User: The target is an AIDA repeat-containing protein from Escherichia coli.

Target sequence: INTDIVSGLQQIMANGTAEGSIINGGSQVVNEGGLAENSVLNDGGTLDVREKGSATGIQQSSQGALVATTRATRVTGTRADGVAFSIEQGAANNILLANGGVLTVESDTSSDKTQVNMGGREIVKTKATATGRTLTGGEQIVEGVANETTINDGGI

Starting nanobody, numbered sequentially along the chain: QVQLVESGGGSVQAGGSLRLSCAASGSTSRIRTMGWFRQAPGKEREGVAALETLLGTTYYADSVKGRFTVSLDNAKNTVYLQMNSLKPEDTALYYCAATHYPYDDLLKPKLYDYWGQGTQVTVSA

Predicted complex (target, then binder):
């Protein structure tokens, strides 16, 4: 089901599926057991994948706000710079966070190479590990372990 | 930038009720979480109630569950805390807080970016 989400909210519930959504200023929320396929996350939009939700084939603009957790079932897509990103089986790779985007790295899970730009935030919970992050104007909150972090202009 | 202004504090006898308001201004369209915190003299600031604005999910500290209700009026960018069956131990300076980020633990003060000045609630025996 294709939806243009301009300023509102679309929720995908268990066993629900959305296909080809265009998120321009509103929010798409994928709840437990829901699936979003091929969503286009544009600047000003929010795509929020909750625990045990799935979103695949995401096309993320540089200012599209991805909100995700390492306890999501599956989050995959391509960043505006062409880099593929994923969350699978408690491991997040290459996630881009900007403009209200958040990655929560849950206990006993990991992230690698998260890019945290202005307005993005990575939260590393107790017993979680984040490795190889780049903070460019973005922010981290670390209760677990952060290794090999690169901090550029405005990162903290 | 978000500015938060609390109101509605005051003195009340135990068993009474008060309704706190927190008006938000500035970049309010991106607020994802609003919360109420309190701090009694000599104690650490603690979370009382919080609301995630996207889905309207509410969270409460165990000490206030069933007595306090948090709600949001999106049209006025105002969050409310209805406090019923007040006890002397509820006496504190109450703060409104907000953040642009959704969280799964909404009662941790360190996760909030914007804070009001506080409004005093005093509950006499």
């Amino acid at each position: 089901i294709n939806t243009d989400i301009v300023s509102g909210l679309q929720q995908i519930m268990a066993n629900g599926t959305a296909e080809g959504s265009i998120i321009n200023g509103g929010s798409q929320v994928v709840n437990e057991g829901g699936l979003a396929e091929n969503s286009v996350l544009n600047d000003g939009g929010t795509l929020d994948v909750r625990e045990k939700g799935s979103a695949t084939g995401i096309q993320q603009s540089s200012q599209g706000a991805l909100v995700a957790t390492t306890r999501a079932t599956r989050v995959t897509g391509t960043r505006a710079d062409g880099v593929a990103f994923s969350i699978e089986q408690g491991a997040a790779n290459n996630i881009l966070l900007a403009n209200g985007g958040v990655l929560t790295v849950e206990s006993d899970t990991s992230s690698d190479k998260t890019q945290v730009n202005m307005g993005g935030r990575e939260i590393v919970k107790t017993k979680a590990t984040a490795t190889g992050r780049t903070l460019t104007g973005g922010e981290q909150i670390v209760e677990g372990v952060a290794n090999e972090t690169t901090i550029n202009d405005g990162g903290i | 930038q978000v500015q938060l202004v609390e109101s509605g504090g005051g003195s009340v006898q135990a068993g009474g009720s008060l309704r706190l308001s927190c008006a938000a201004s500035g970049s309010t369209s991106r607020i994802r979480t609003m919360g109420w915190f309190r701090q009694a003299p000599g104690k650490e600031r603690e979370g009382v109630a919080a609301l995630e604005t996207l889905l309207g999910t509410t969270y409460y500290a165990d000490s206030v569950k069933g007595r306090f209700t948090v709600s949001l009026d999106n049209a006025k960018n105002t969050v409310y805390l209805q406090m019923n069956s007040l006890k002397p131990e509820d006496t504190a300076l109450y703060y409104c807080a907000a953040t642009h980020y959704p969280y799964d633990d909404l009662l941790k003060p360190k996760l909030y970016d914007y804070w009001g000045q506080g409004t005093q609630v005093t509950v006499s025996a």

Reply: All structures and effects on binding described here come from computation, not experiment.

User: The first trial is R32H+L55D+Y101W. Binder Arg32 grazes target Thr46, and Leu55 rests on the target's Leu9, Gln11 and Val29. Tyr101 covers target Gly100, Val102, Gly119 and Arg121, hydrogen bonding to the Gly119 backbone. What happens?

Reply: Predicted affinity is far lower, with no reliable pose, so the starting design remains the parent sequence. Aspartate brings charge to a largely nonpolar patch, and tryptophan may not reproduce the tyrosine's hydrogen bond, but neither can be singled out.

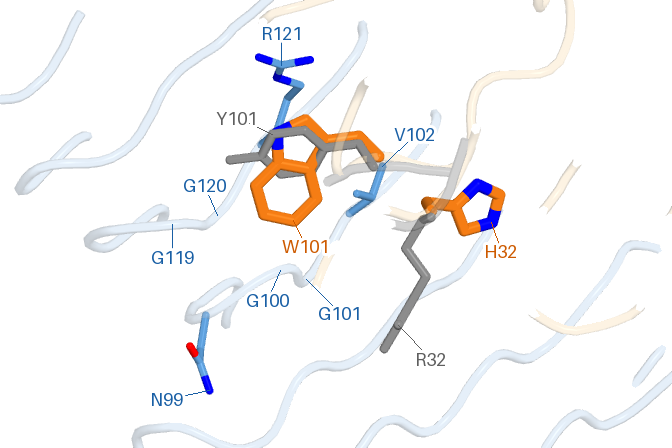
Y101W and R32H, overlaid on the earlier pose near target Gly100, Val102, Gly119 and Arg121, with old side chains gray, new ones orange and target residues blue. Each close-up shows one of several predicted models, with close polar atoms joined by dashes; only those that persist from model to model count as bonds in the text.

User: What about L54P+Y101S+Y103M? Binder Leu54 touches target Leu9, Ser27 and Val29. Tyr101 lies over the target's glycines, while Tyr103 contacts target Ile123 and Arg121, hydrogen bonding to the latter.

Reply: Computed binding drops sharply, and the placement is uncertain. Proline may distort CDR2, and serine probably covers too little of the surface under Tyr101.

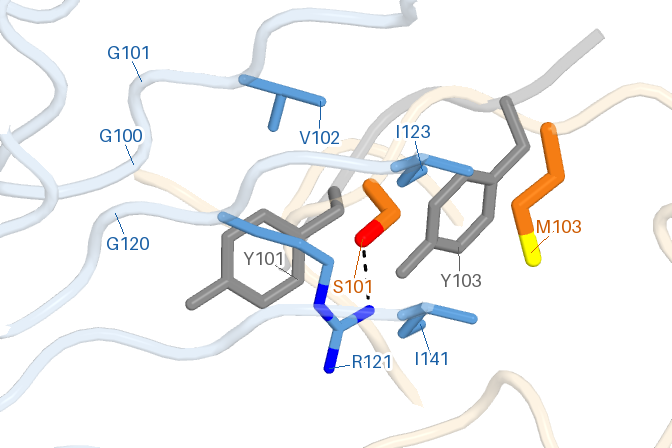
Y101S and Y103M beside target Val102, Arg121 and Ile123.

User: And L55F+Y103F, changing the leucine on target Leu9 and Val29 and the tyrosine bonded to target Arg121?

Reply: The pair is computed to be strongly unfavorable and yields no dependable pose. A rigid ring may fit poorly where Leu55 sits. Position 103 also loses its hydroxyl, but the two effects cannot be separated.

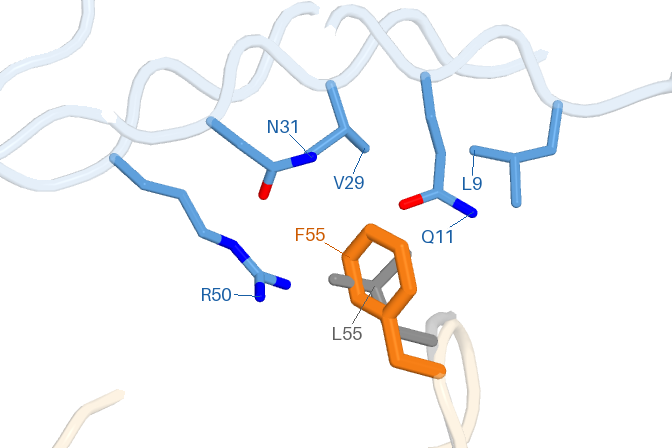
L55F near target Leu9, Gln11 and Val29.

User: Next is T99Y+Y101N+D113E. Binder Thr99 brushes target Arg121, Tyr101 lies against it, and Asp113 forms a salt bridge with it, close to target Glu139.

Reply: These replacements are expected to reduce affinity greatly, and the binder has no clear position. All three sit around the same target arginine, so added bulk and the loss of the Tyr101 ring could disturb the fit there.

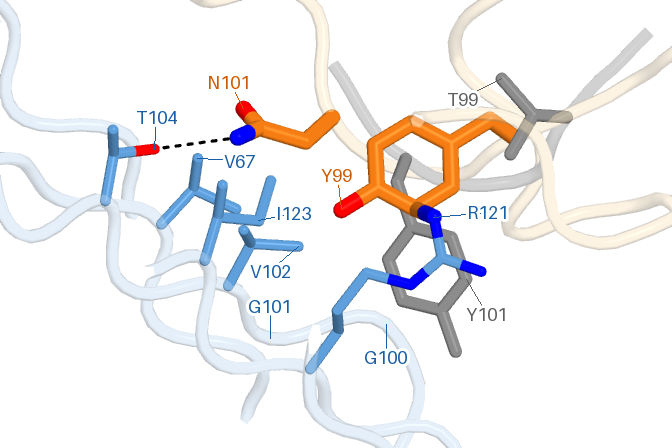
Y101N and T99Y near target Gly100, Val102 and Arg121.

User: How does P102Y+K110L fare? Binder Pro102 sits on target Val67 and Val102, and Lys110 makes a salt bridge with target Glu143.

Reply: Computed binding goes up, and this becomes the parent sequence. Tyr102 lies against target Arg50 and Val67, while Leu110 trades the salt bridge for contact with target Ile141. Binder Tyr103 also reaches target Val102, and Leu111 reaches target Ile123. Broader nonpolar packing plausibly outweighs the lost charge pair, though the credit is shared.

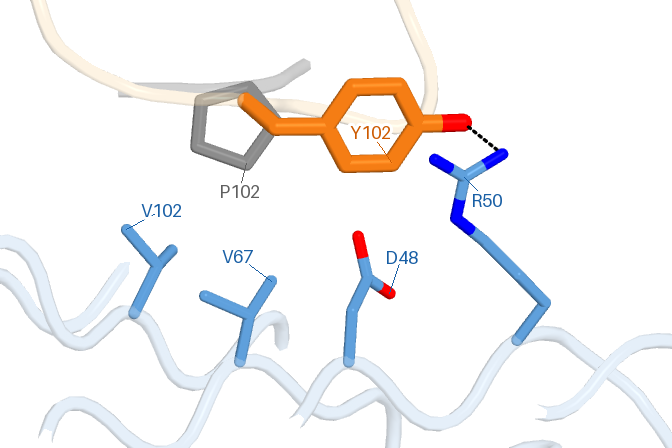
P102Y among target Asp48, Arg50, Val67 and Val102.

User: Now D104E+D113S. Binder Asp104 pairs with target Lys125 but lies near the like-charged Glu106, and Asp113 pairs with target Arg121.

Reply: Predicted affinity is much lower, without a trustworthy pose. Serine cannot form the salt bridge to Arg121, and the longer glutamate might approach Glu106 too closely.

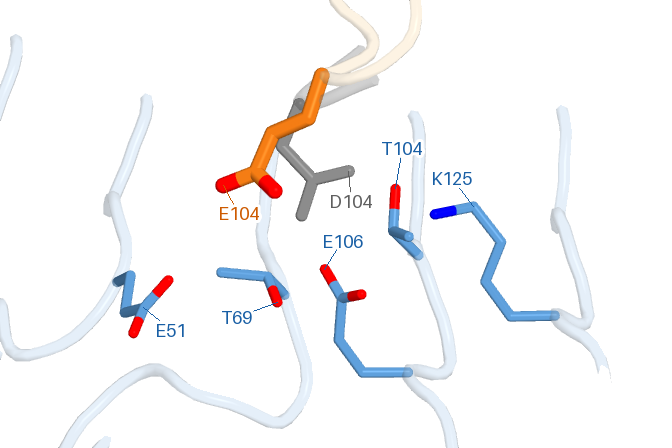
D104E near target Thr104, Glu106 and Lys125.

User: What does Y103S+D105Y do? Binder Tyr103 touches target Val102, Arg121 and Ile123 and hydrogen bonds to Arg121, whereas Asp105 only skims target Lys125.

Reply: It is predicted to stabilize the complex, and both replacements enter the parent sequence. Ser103 hydrogen bonds to target Thr104. Tyr105 rests on target Lys125 and Glu143, hydrogen bonding to the latter.

The backbone of binder Leu111 gains a hydrogen bond to target Arg121, though that leucine leaves target Ile123 and Ile141. Binder Lys108 loses its salt bridge to target Glu143, and Asp113 is again near target Glu139. Tyr103 is thus dispensable in this combination, perhaps because the loop resettles around the new ring.

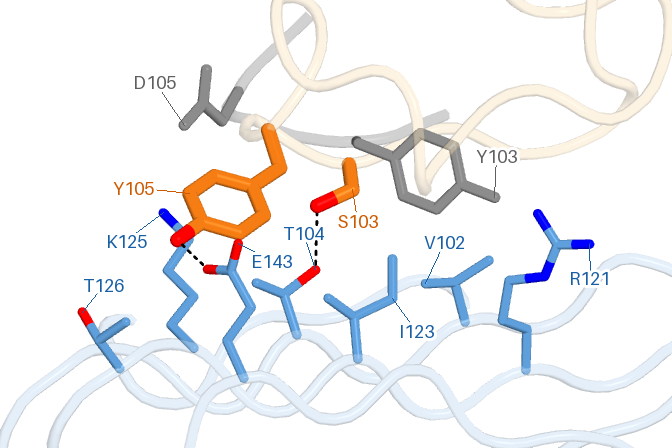
Y103S and D105Y near target Thr104, Arg121, Lys125 and Glu143.

User: Then comes T33N+D104S+K108E. Binder Thr33 has no lasting target contact, Asp104 sits by target Lys125 and Glu106, and Lys108 hardly reaches target Glu143.

Reply: Predicted affinity is higher, so this is the new parent sequence. Neither Asn33 nor Ser104 holds a steady contact, while Glu108 takes over the salt bridge to target Lys125, despite being near Glu143. Binder Tyr105 leaves target Glu143 to hydrogen bond with Glu106, and Ser103 loses its bond to target Thr104. Binder Leu55 adds contact with target Arg50, and Tyr101 with target Gly120.

Moving the acid from 104 to 108 may relieve repulsion from Glu106 while keeping Lys125 paired, although no replacement is isolated.

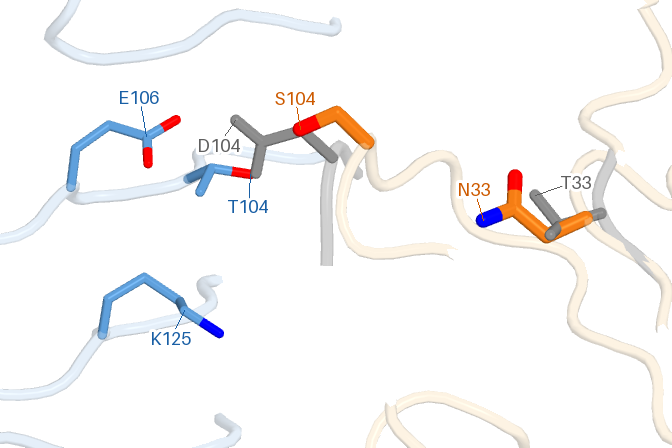
D104S and T33N, with target Thr104, Glu106 and Lys125.

User: What of R32N+E52F+L111F? In the current model, binder Arg32 pairs with target Asp48, near Arg50, and Glu52 pairs with that arginine. Leu111 is back on target Ile123 and Ile141, its backbone bonded to Arg121.

Reply: The set is computed to be highly unfavorable, and no convincing pose emerges. Removing the partners of Asp48 and Arg50 is probably costly, and phenylalanine may crowd the isoleucines.

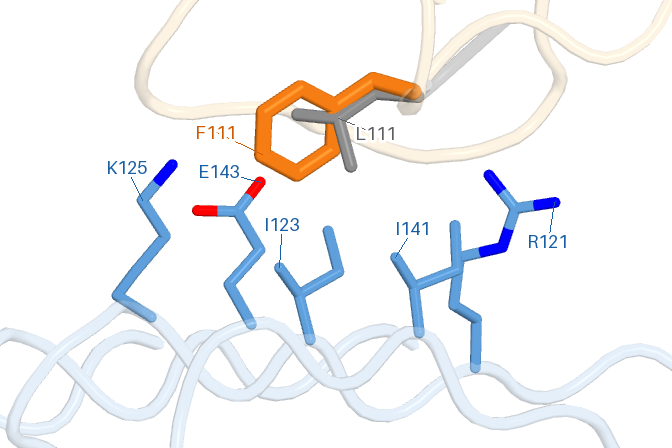
L111F, overlaid on the earlier pose, near target Arg121, Ile123 and Ile141.

User: Consider L110F+L111D+D113I. The binder's Leu110 touches target Ile141, Leu111 touches target Ile123 and Ile141, and Asp113 pairs with target Arg121.

Reply: Computed binding goes down steeply. Phe110 contacts target Ile141 and Glu143, Asp111 forms a salt bridge with target Lys125, and Ile113 merely leans on target Arg121. Binder Tyr101 loses target Gly100 and its hydrogen bond to Gly119, and Leu55 loses target Arg50. The new charge pair seemingly cannot repay the lost nonpolar packing and Arg121 bonds.

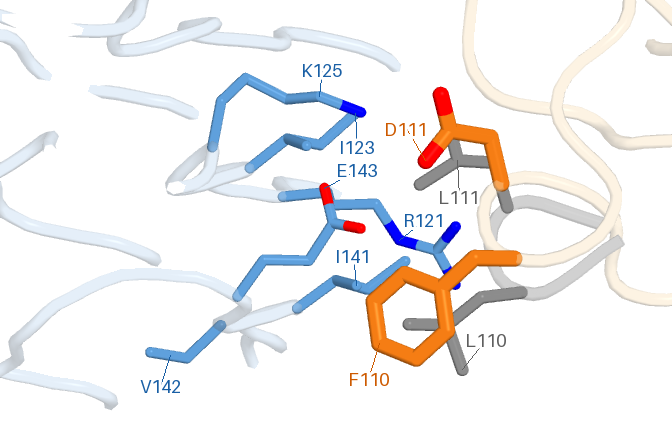
L111D and L110F near target Arg121, Lys125, Ile141 and Glu143.

User: And Y105V+L110F+D113N? Binder Tyr105 lies on target Lys125 and hydrogen bonds to target Glu106, Leu110 meets target Ile141, and Asp113 pairs with target Arg121.

Reply: This is expected to reduce affinity substantially, and the pose is unresolved. Valine lacks the tyrosine's reach and hydroxyl, and asparagine lacks the charge that suits Arg121. Either could contribute, as could the ring at 110.

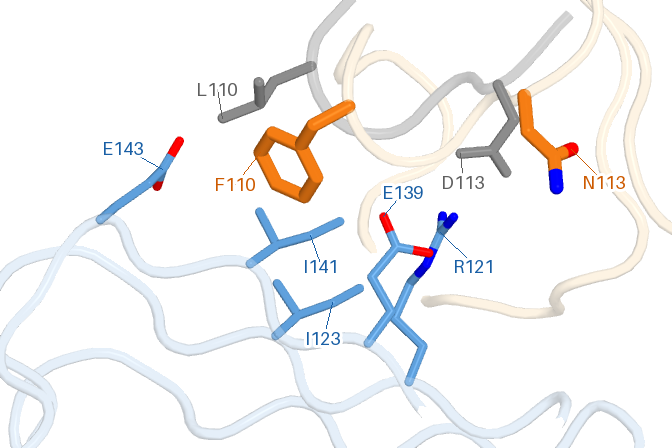
L110F and D113N near target Arg121, Glu139 and Ile141.

User: What about E52Q+L111A? Binder Glu52 bridges to target Arg50, and Leu111 covers target Ile123 and Ile141.

Reply: Predicted affinity falls a long way, with no secure placement. Glutamine keeps the shape but drops the charge, while alanine is probably too short to cover the isoleucines.

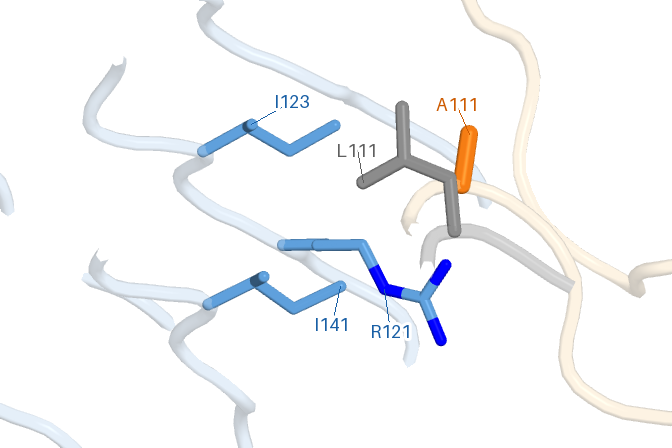
L111A beside target Arg121, Ile123 and Ile141.

User: Next, L55Y+Y102H+L111I. Binder Leu55 touches target Leu9, Gln11, Val29 and Arg50. Tyr102 rests on target Val67 and Arg50, hydrogen bonding to the arginine, and Leu111 sits on the target's isoleucines.

Reply: The combination is predicted to destabilize the complex severely, leaving the pose in doubt. Shape may matter as much as hydrophobicity: tyrosine is bulkier than leucine, histidine is shorter than tyrosine, and isoleucine branches closer to the backbone.

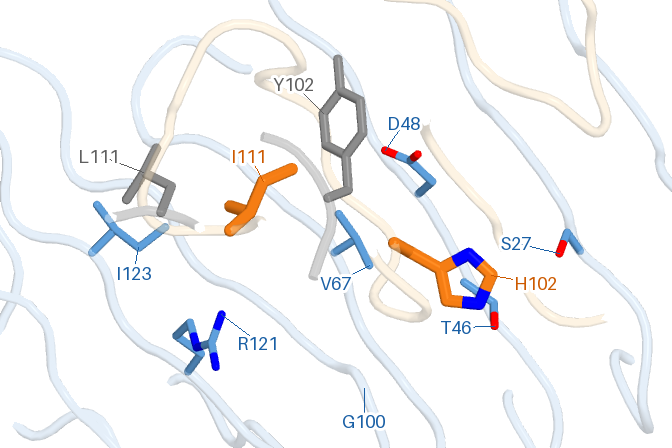
Y102H and L111I, with target Asp48, Val67, Arg121 and Ile123.

User: How about R30E+E52D? Binder Arg30 hydrogen bonds to the backbone of target Asn99, and Glu52 pairs with target Arg50.

Reply: Computed binding is far weaker, and the model settles on no firm pose. Glutamate cannot donate a hydrogen bond as arginine does, and aspartate, though still negative, may fall short of Arg50.

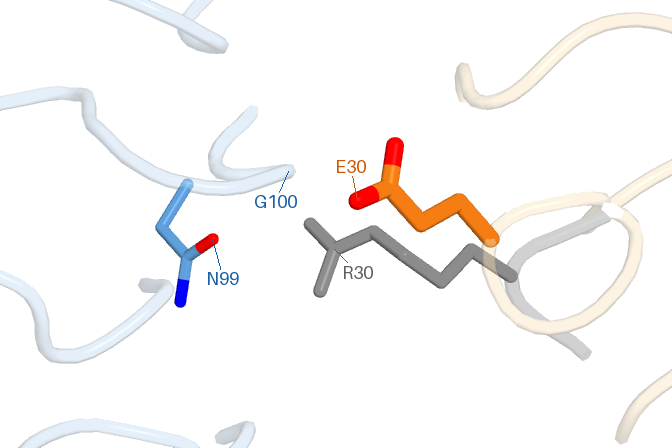
R30E, overlaid on the earlier pose, near target Asn99 and Gly100.

User: And Y101M+Y102E+L110F? Binder Tyr101 spans target Gly100, Val102 and Gly119 through Arg121, Tyr102 meets target Arg50 and Val67, and Leu110 touches target Ile141.

Reply: These are computed to be very unfavorable, with no reliable arrangement. Glycines expose backbone that a flat ring can lie against, which methionine probably does less well. Glu102 might attract Arg50, but target Asp48 is also nearby.

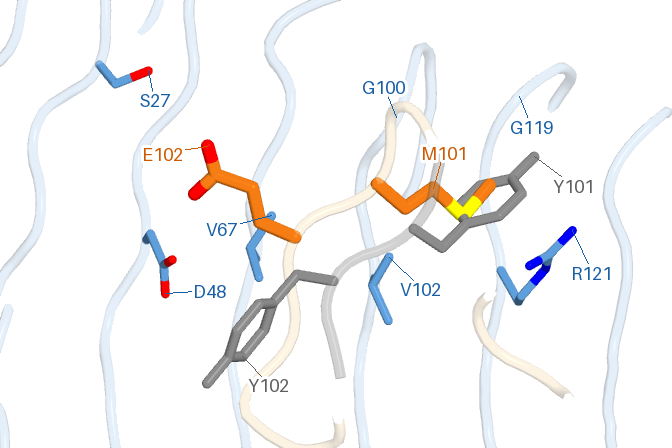
Y101M and Y102E near target Asp48, Val67, Gly100 and Gly119.

User: What follows from R30D+L111N? Binder Arg30 bonds to the target's Asn99 backbone, and Leu111 contacts target Arg121, Ile123 and Ile141.

Reply: Predicted affinity is considerably lower. Asp30 makes no lasting contact, and Asn111 only grazes target Arg121 and Ile123. Binder Glu108 also loses its salt bridge to target Lys125, Leu55 loses target Arg50, and Tyr101 loses target Gly100. Giving up a hydrogen bond donor and a nonpolar anchor appears to loosen the wider interface.

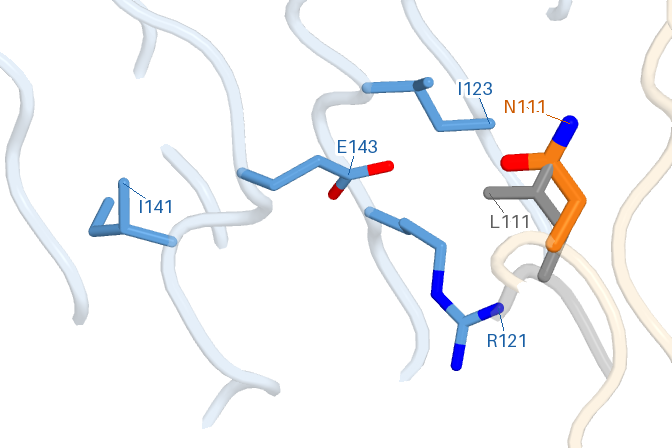
L111N near target Arg121, Ile123 and Ile141.

User: What about R30Q+D113Y? Binder Arg30 reaches the target's Asn99 backbone, and Asp113 pairs with target Arg121 near Glu139.

Reply: The pair is expected to reduce affinity markedly, and its pose is uncertain. Glutamine can donate a hydrogen bond but may not reach, and tyrosine gives up the salt bridge.

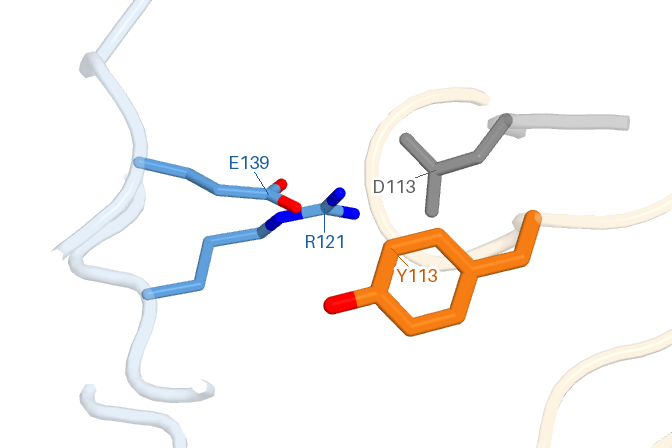
D113Y beside target Arg121 and Glu139.

User: Which design is best overall, and what does this target want?

Reply: The best carries T33N+P102Y+Y103S+D104S+D105Y+K108E+K110L. Its predicted affinity is far higher than the starting design's, and its modelled interface is confident.

Final sequence: QVQLVESGGGSVQAGGSLRLSCAASGSTSRIRNMGWFRQAPGKEREGVAALETLLGTTYYADSVKGRFTVSLDNAKNTVYLQMNSLKPEDTALYYCAATHYYSSYLLEPLLYDYWGQGTQVTVSA

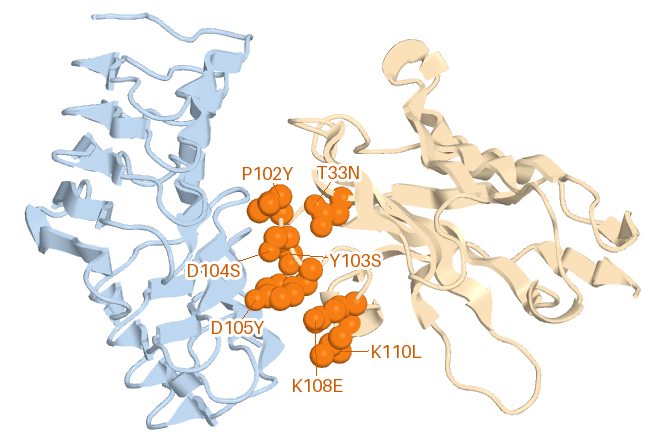
The final complex, with the target pale blue, the binder pale orange and side chains that differ from the start as orange spheres.

The predictions favor binder leucines on the target's nonpolar strand surfaces: 54 and 55 over Leu9 and Val29, and 110 and 111 over Ile141, with 111 also covering Ile123. They favor tyrosines that both pack and hydrogen bond: 101 at target Gly119, 102 at target Arg50 and 105 at target Glu106. Small serines are accommodated at 103 and 104.

The preferred charges are binder Glu52, Glu108 and Asp113 opposite target Arg50, Lys125 and Arg121, respectively, and binder Arg32 opposite target Asp48. Binder Arg30 supplies a hydrogen bond to the target's Asn99 backbone.

The predictions argue against rings or charge at 55, against shortening or neutralizing Glu52, and against replacing Arg30, Tyr101, Leu111 or Asp113, even conservatively. Because every trial combines replacements, these preferences for individual positions remain inferences.